# Editing a nanobody against a Micromonosporaceae flavin reductase

The site on this flavin reductase from Micromonosporaceae posed a mixed chemical problem. Its N-terminal stretch offered nonpolar side chains and backbone hydrogen-bonding groups, while neighbouring helices presented polar and charged residues. Burying nonpolar surface is generally favorable, but polar groups stripped of water need new partners.

Target sequence: MTTHLPVTPAWTCGGCGADWPCQTRRCELRAEYQRAPVSLALYLAAQLVDAAQDLSHVPAGHLHHRFLGWTR

Starting nanobody: QWQLVESGGGLVQAGGSLRLSCTASGFTFPIVYEGWYRQTAGNEREWVALIYSDGTTKYADSVKGRFTISRDNAKNTVYLQMNSLKPEDTAVYYCTATVYDPIRERLRLYWGQGTPVTVSS

Backbone model:
């Protein structure tokens, strides 16, 4: 029913319940942005800024790795 | 401004029934599903039941067959009918609404204030 979108303020996946971005969403984003890696990074960075406000007790380096570290 | 207003909690004997209600108002973006969580003392909130906008329902294993979630769209009200209540059902029950923000492509989970339910004996 629900796509693999983030559910705020917890930032879990609405489709599978894992921490967003979940494995399914990472695959979708890789396919969608396969020729646009800068655009993917910008999209995820915008999400990270809002996630850092919602998840204020999580160290920023951990959130950066979670949102951006998988995007080789 | 958005509101989720719960009612119907209270004290009931084991084996009894209660019906909780939750009225939603003031949401700018569409609610895509609504539900109930509960929290016992010293524990994290646990999911209980969910109803989607298309009427599909899902339940936690601990309440299947005893609890029924339903919605009256005319009243923007979701109900949780709780039958065959057990002492372990004692908790604060929270109504939730999950709203789709199409601008940010995100879902957001909103919580009611909670209504206490105590199941004696």
């Amino acid at each position: 029913m629900t796509t693999h979108l983030p559910v705020t303020p917890a930032w879990t996946c609405g489709g599978c319940g894992a921490d967003w971005p979940c494995q399914t969403r990472r695959c979708e984003l890789r396919a969608e942005y396969q020729r646009a890696p800068v655009s993917l990074a910008l999209y995820l960075a915008a999400q990270l800024v809002d996630a850092a406000q919602d998840l204020s007790h999580v160290p920023a380096g951990h959130l950066h790795h979670r949102f951006l570290g998988w995007t080789r | 401004q958005w509101q989720l207003v719960e009612s119907g909690g209270g004290l009931v004997q084991a084996g009894g029934s209660l019906r909780l209600s939750c009225t939603a108002s003031g949401f700018t973006f569409p609610i895509v599903y609504e539900g109930w969580y509960r929290q016992t003392a010293g524990n994290e909130r646990e999911w209980v039941a969910l109803i989607y906008s298309d009427g599909t329902t899902k339940y936690a294993d601990s309440v299947k067959g005893r609890f029924t979630i339903s919605r009256d769209n005319a009243k923007n009200t979701v109900y949780l009918q709780m039958n065959s209540l057990k002492p372990e059902d004692t908790a604060v029950y929270y109504c939730t609404a999950t709203v789709y923000d199409p601008i940010r492509e995100r879902l957001r989970l909103y919580w009611g204030q909670g209504t206490p339910v105590t199941v004696s004996s």

Every structure described here, and every gain, loss or neutral effect, was a computational estimate rather than a measurement. Each candidate was made from the incumbent, the best design so far, and compared with it. Numbering runs sequentially along each chain, without an antibody scheme, and all edited residues belong to the nanobody.

## R106G

Arg106, in the nanobody's third binding loop (CDR3), lay against target Pro6, Thr8, Trp11 and Asp50, hydrogen-bonding to Gln47 and forming a salt bridge with Asp50. With glycine there, the candidate was predicted to bind far more weakly. No reliable complex emerged, plausibly because glycine removed the side-chain contacts and loosened the loop.

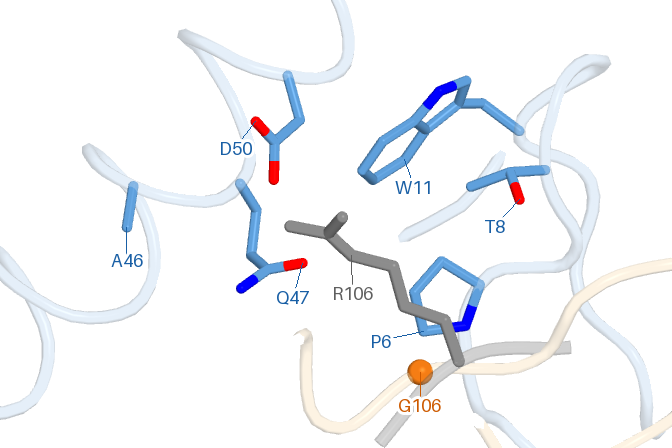
R106G, with the old side chain gray, the new residue orange, and target residues including Pro6, Trp11 and Asp50 blue. Each close-up shows one of several predicted models, with close polar atoms joined by dashes; the text goes by what most predictions agree on, which may be fewer bonds.

## E105D

Glu105 in CDR3 only grazed target Leu5 and Pro6. Shortening it to aspartate was predicted to be beneficial, and this candidate became the incumbent. Asp105 formed a salt bridge with target Arg25 and both hydrogen-bonded to and rested against Tyr43, while nanobody Tyr100 gained contact with target Met1. Since the charge was unchanged, the likely advantage was carboxylate placement.

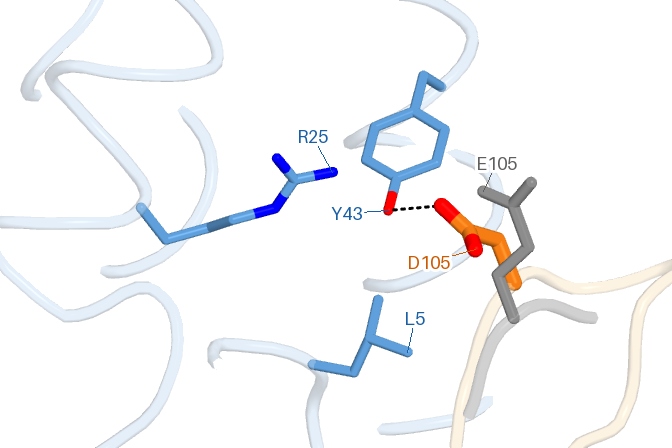
E105D beside target Leu5, Arg25 and Tyr43.

## L107I and L109V

In CDR3, Leu107 contacted target Leu5 and Val7 and made backbone hydrogen bonds with Pro6 and Thr8; nanobody Leu109 also bonded to the Thr8 backbone. Substituting isoleucine and valine, respectively, was predicted to be strongly deleterious. The nanobody could not be placed reliably. Both replacements branch beside the backbone, which may have crowded the paired chains.

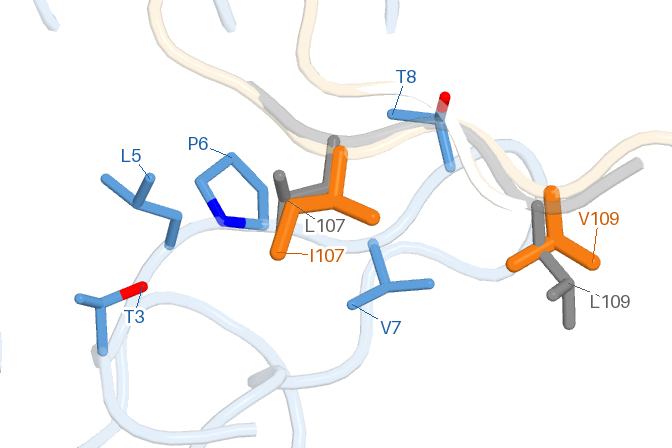
L107I and L109V along target Leu5, Pro6, Val7 and Thr8.

## D105G and R106T

Glycine replaced Asp105, the partner of target Arg25 and Tyr43, and threonine replaced Arg106, which reached both the target's Pro6 region and Asp50. This candidate was predicted to bind much more weakly. Its arrangement was uncertain, perhaps because adjacent anchoring side chains had been cut back together.

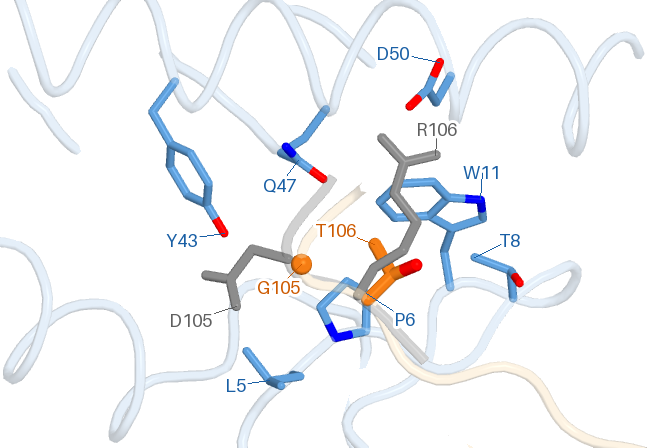
D105G and R106T near target Pro6, Trp11, Tyr43 and Asp50.

## L107V

Leu107, resting against target Leu5 and Val7, was changed to valine alone. The edit was predicted to be very harmful, and no dependable binding geometry remained. An edit at this position was thus sufficient for a large loss, suggesting that leucine's reach and shape mattered beyond its hydrophobicity.

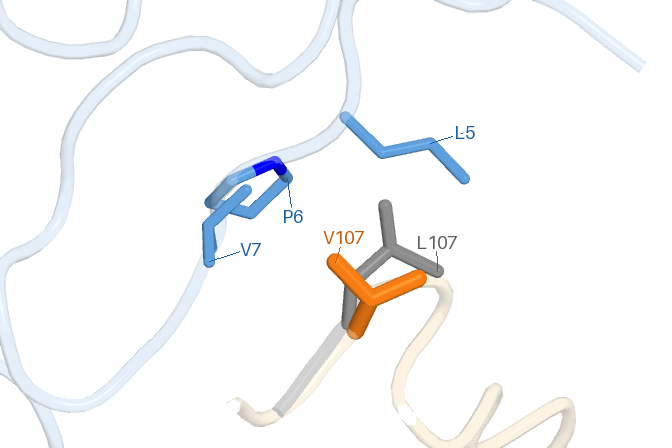
L107V beside target Leu5, Pro6 and Val7.

## R108K

Arg108 in CDR3 made only glancing contact with target Thr8. The lysine candidate was predicted to bind more weakly. Lysine kept both the positive charge and the marginal contact, so the interface offered no clear explanation.

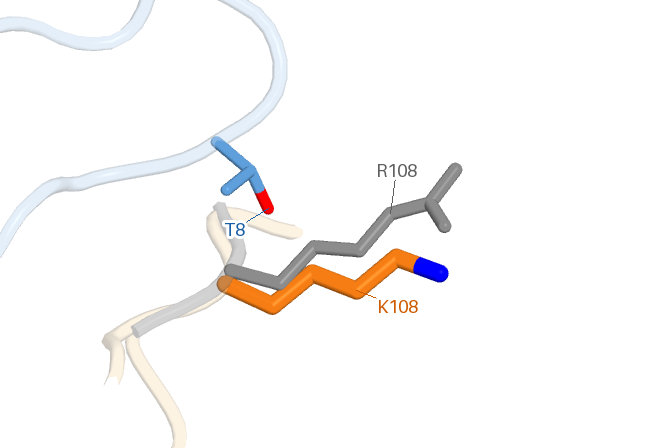
R108K next to target Thr8.

## Y33E and R106L

Nanobody Tyr33 in CDR1, without a persistent target contact, became glutamate, while Arg106, the partner of target Gln47 and Asp50, became leucine. The pair was predicted to be helpful, and both edits were carried forward.

Glu33 met target Met1, and Leu106 retained the contacts with target Pro6, Thr8 and Trp11 without arginine's polar bonds. Asp105 gained a backbone hydrogen bond to target Gln47 but lost its bridge to Arg25, and nanobody Tyr100 left Met1. Nonpolar packing therefore seemed sufficient at position 106, although neither edit could be credited separately.

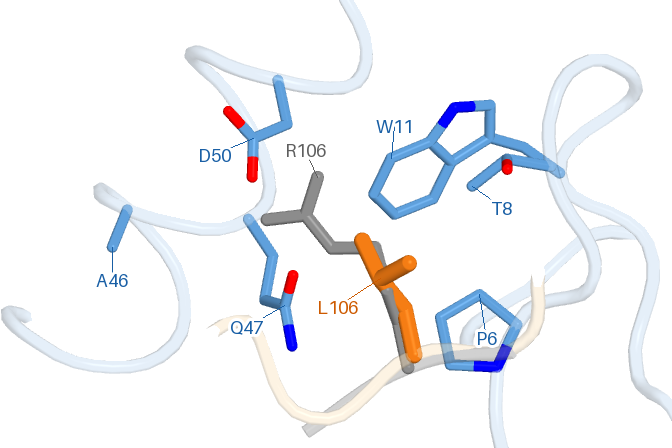
R106L among target Pro6, Thr8, Trp11, Gln47 and Asp50.

## D105K and L109T

Asp105, now hydrogen-bonded to target Tyr43 and Gln47, became lysine. Leu109, which lay against target Val7 and bonded to Thr8, became threonine. The candidate was predicted to bind far more weakly and had no trustworthy bound structure. A positive charge near target Arg25 may have been repelled, though threonine could also have cost nonpolar contact.

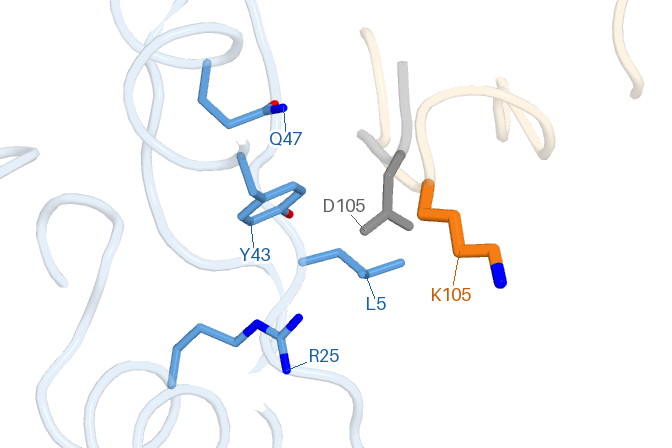
D105K near target Arg25, Tyr43 and Gln47.

## D105L and L109Y

The same residues, Asp105 beside target Tyr43 and Leu109 beside target Val7, became leucine and tyrosine. This combination was predicted to be severely deleterious, with no convincing complex. Leucine could not reproduce aspartate's side-chain hydrogen bonding, and tyrosine may have been too bulky, but their effects were not separated.

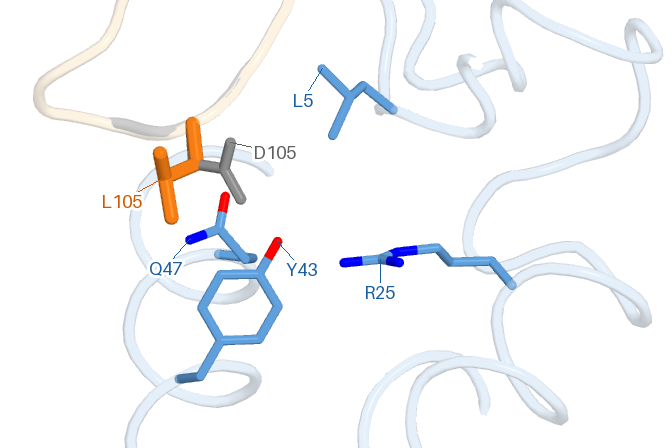
D105L near target Arg25, Tyr43 and Gln47.

## V32W

Val32 in CDR1 sat against target Met1. With tryptophan in its place, the nanobody was predicted to bind more weakly. The ring contacted target Thr3 instead, suggesting that it fitted poorly in the space valine had occupied.

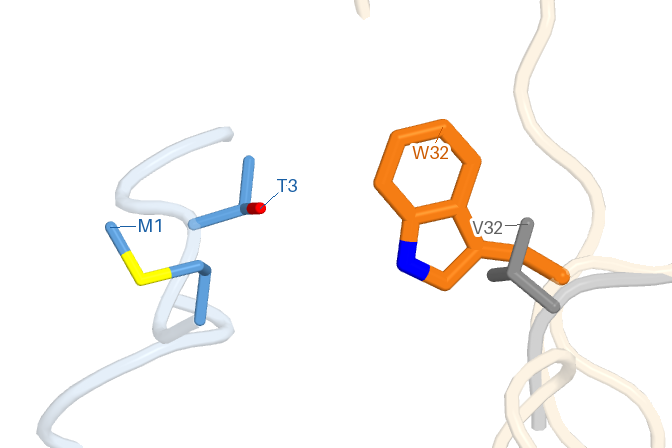
V32W with target Met1 and Thr3.

## V32T and T98N

Threonine replaced Val32 beside target Met1, and asparagine replaced Thr98, a CDR3 residue with no lasting target contact. Together they were predicted to be harmful. Thr32 only brushed Met1, and Asn98 only brushed target Val7, although Asp105 regained its bridge to target Arg25. Added polarity may have suited these nonpolar neighbours poorly.

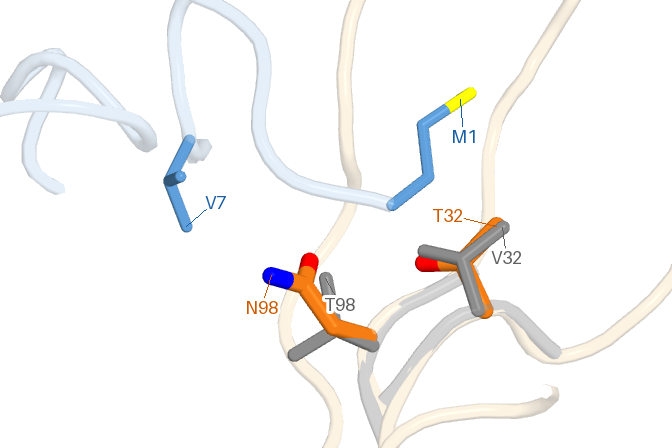
V32T and T98N with target Met1 and Val7.

## V32W and D105E

Val32, against target Met1, became tryptophan, while Asp105, bonded to target Tyr43 and Gln47, reverted to glutamate. The candidate was predicted to bind much more weakly. Trp32 held no stable contact, and Glu105 merely skimmed target Leu5 and Pro6. The loss exceeded that from V32W alone, again suggesting that the shorter acid fitted better.

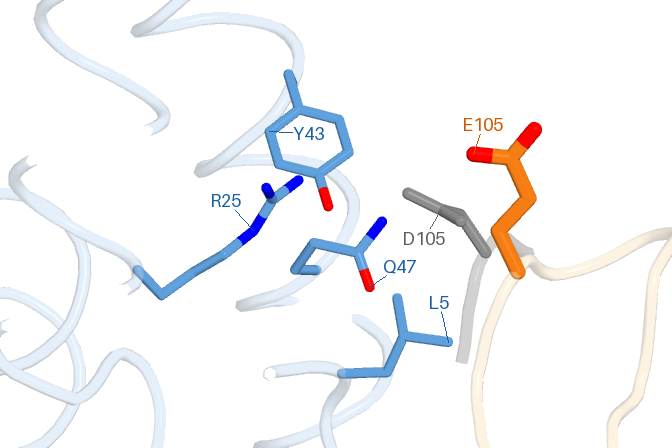
D105E with target Leu5, Arg25, Tyr43 and Gln47.

## E33D and Y52N

Glu33 and the CDR2 residue Tyr52 both touched target Met1. Changing them to aspartate and asparagine was predicted to be neutral, and the incumbent stayed. Neither new residue kept a steady contact, while Asp105 recovered its bridge to target Arg25. Either the lost contacts mattered little or the bridge may have offset them.

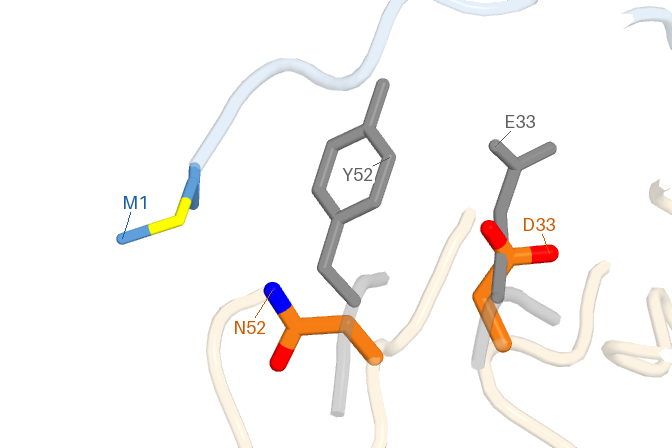
E33D and Y52N around target Met1.

## T56S and T98I

Neither Thr56 in CDR2 nor Thr98 in CDR3 consistently touched the target. With serine and isoleucine, respectively, the candidate was predicted to bind more tightly and became the incumbent. Ile98 settled against target Met1, Asp105 regained the salt bridge with target Arg25, and Ser56 made no lasting contact. Nonpolar contact with methionine was a plausible contributor, though neither edit was tried alone.

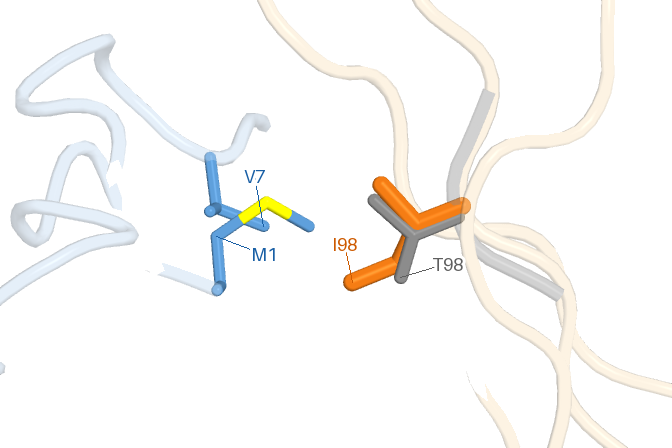
T98I beside target Met1 and Val7.

## R108L

Arg108, still only skimming target Thr8, became leucine. The edit was predicted to be deleterious. Leu108 made the same faint contact, so, as with lysine, the target contacts did not account for the preference for arginine.

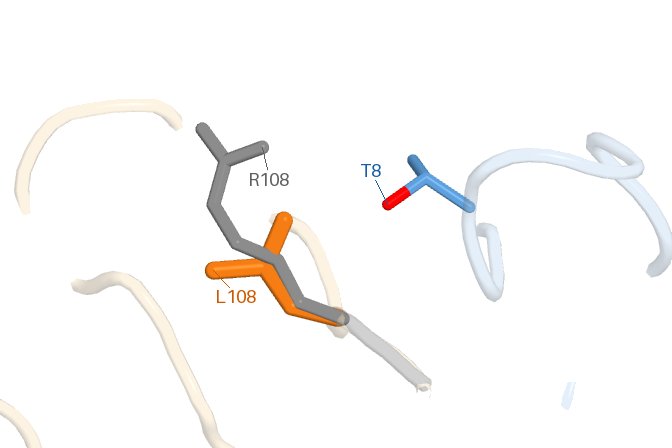
R108L next to target Thr8.

## D105W and L106R

Tryptophan replaced Asp105, which engaged target Arg25, Tyr43 and Gln47, while Leu106, against target Pro6, Thr8 and Trp11, reverted to arginine. The candidate was predicted to bind far more weakly.

Trp105 touched Tyr43 but made none of aspartate's polar bonds. Arg106 recovered its original contacts, including target Asp50, while nanobody Arg104 lost its own bridge to Asp50 and nanobody Tyr52 left target Met1. Arginine's restored bonds apparently could not compensate for these losses.

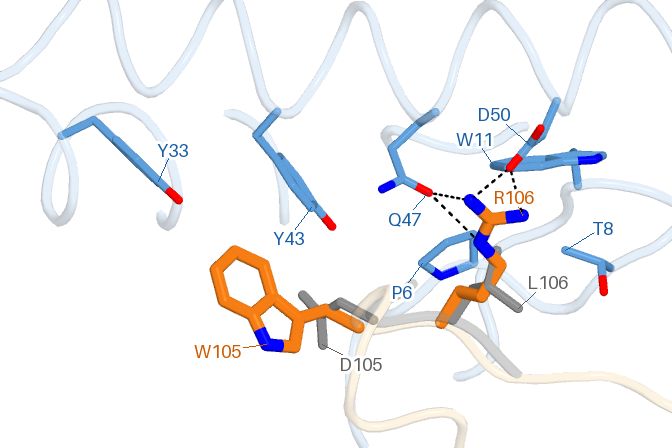
D105W and L106R among target Pro6, Trp11, Tyr43, Gln47 and Asp50.

## E33D and Y100H

Glu33, by now only grazing target Met1, became aspartate, and Tyr100 in CDR3, lying against target Leu5, became histidine. The pair was predicted to be harmful. Asp33 had no stable contact and His100 scarcely reached Leu5. The smaller, more polar ring may have covered leucine less well, although E33D could have contributed.

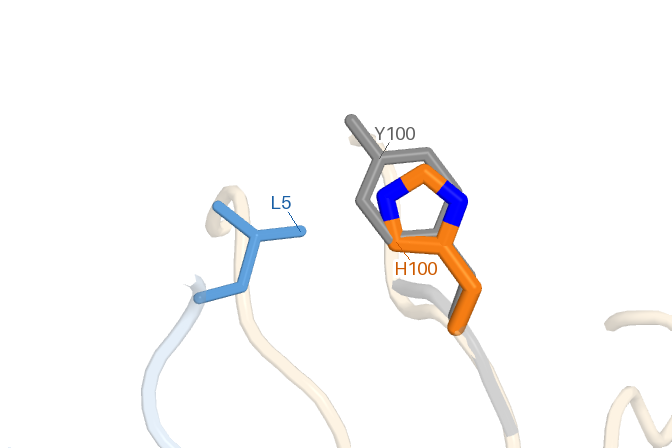
Y100H beside target Leu5.

## Y52R and L107P

Arginine replaced Tyr52 beside target Met1. Proline replaced Leu107, which contacted target Met1, Leu5 and Val7 and bonded through its backbone to Pro6 and Thr8. The candidate was predicted to bind much more weakly, with no reliable placement. Proline lacks a backbone amide hydrogen and probably disrupted the pairing, though arginine's share was unknown.

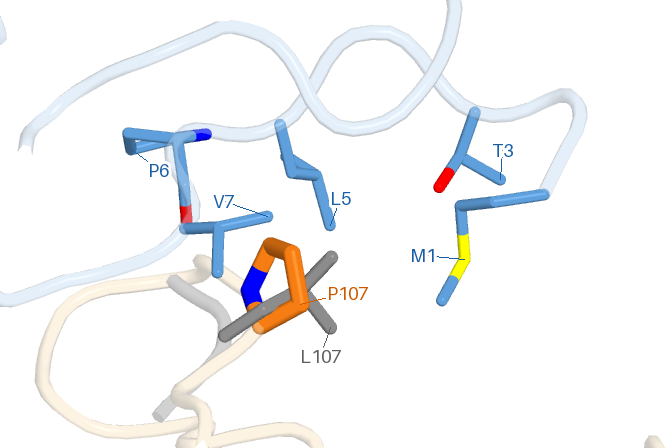
L107P, laid onto the earlier design's pose, with target Met1, Leu5, Pro6 and Val7.

## The design with Y33E, T56S, T98I, E105D and R106L

The best design overall carried these five edits. It was predicted to bind far more tightly than the start, with a confidently modelled interface.

Final sequence: QWQLVESGGGLVQAGGSLRLSCTASGFTFPIVEEGWYRQTAGNEREWVALIYSDGSTKYADSVKGRFTISRDNAKNTVYLQMNSLKPEDTAVYYCTAIVYDPIRDLLRLYWGQGTPVTVSS

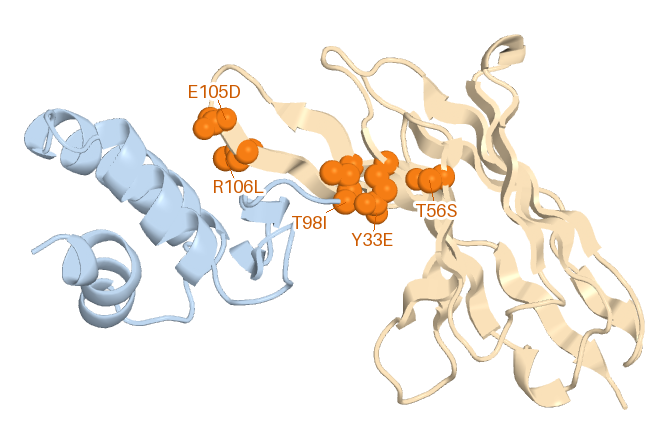
The whole final complex, with the target pale blue, the nanobody pale orange, and side chains differing from the start as orange spheres.

## What this target wants from a binder

The predictions favored a CDR3 whose backbone at positions 107 and 109 paired with the target's Pro6 to Thr8 strand. They favored leucine at 107 against target Leu5 and Val7, and a side chain at 106 long enough to cover target Pro6, Thr8 and Trp11, as leucine and arginine both did.

Toward the helices, they favored aspartate at 105 for target Arg25 and Tyr43. Nanobody Arg104 supplied a positive partner for target Asp50, although it was never varied. Near the target's N-terminus, the preferred design placed nonpolar or aromatic groups, with Ile98 and Tyr52 against target Met1 and Tyr100 against target Leu5.

Single edits argued against glycine at 106, valine at 107, glutamate at 105, tryptophan at 32, and lysine or leucine in place of Arg108. Paired edits suggested, less directly, avoiding isoleucine or proline at 107, any loss of the acid at 105, and replacement of Leu109.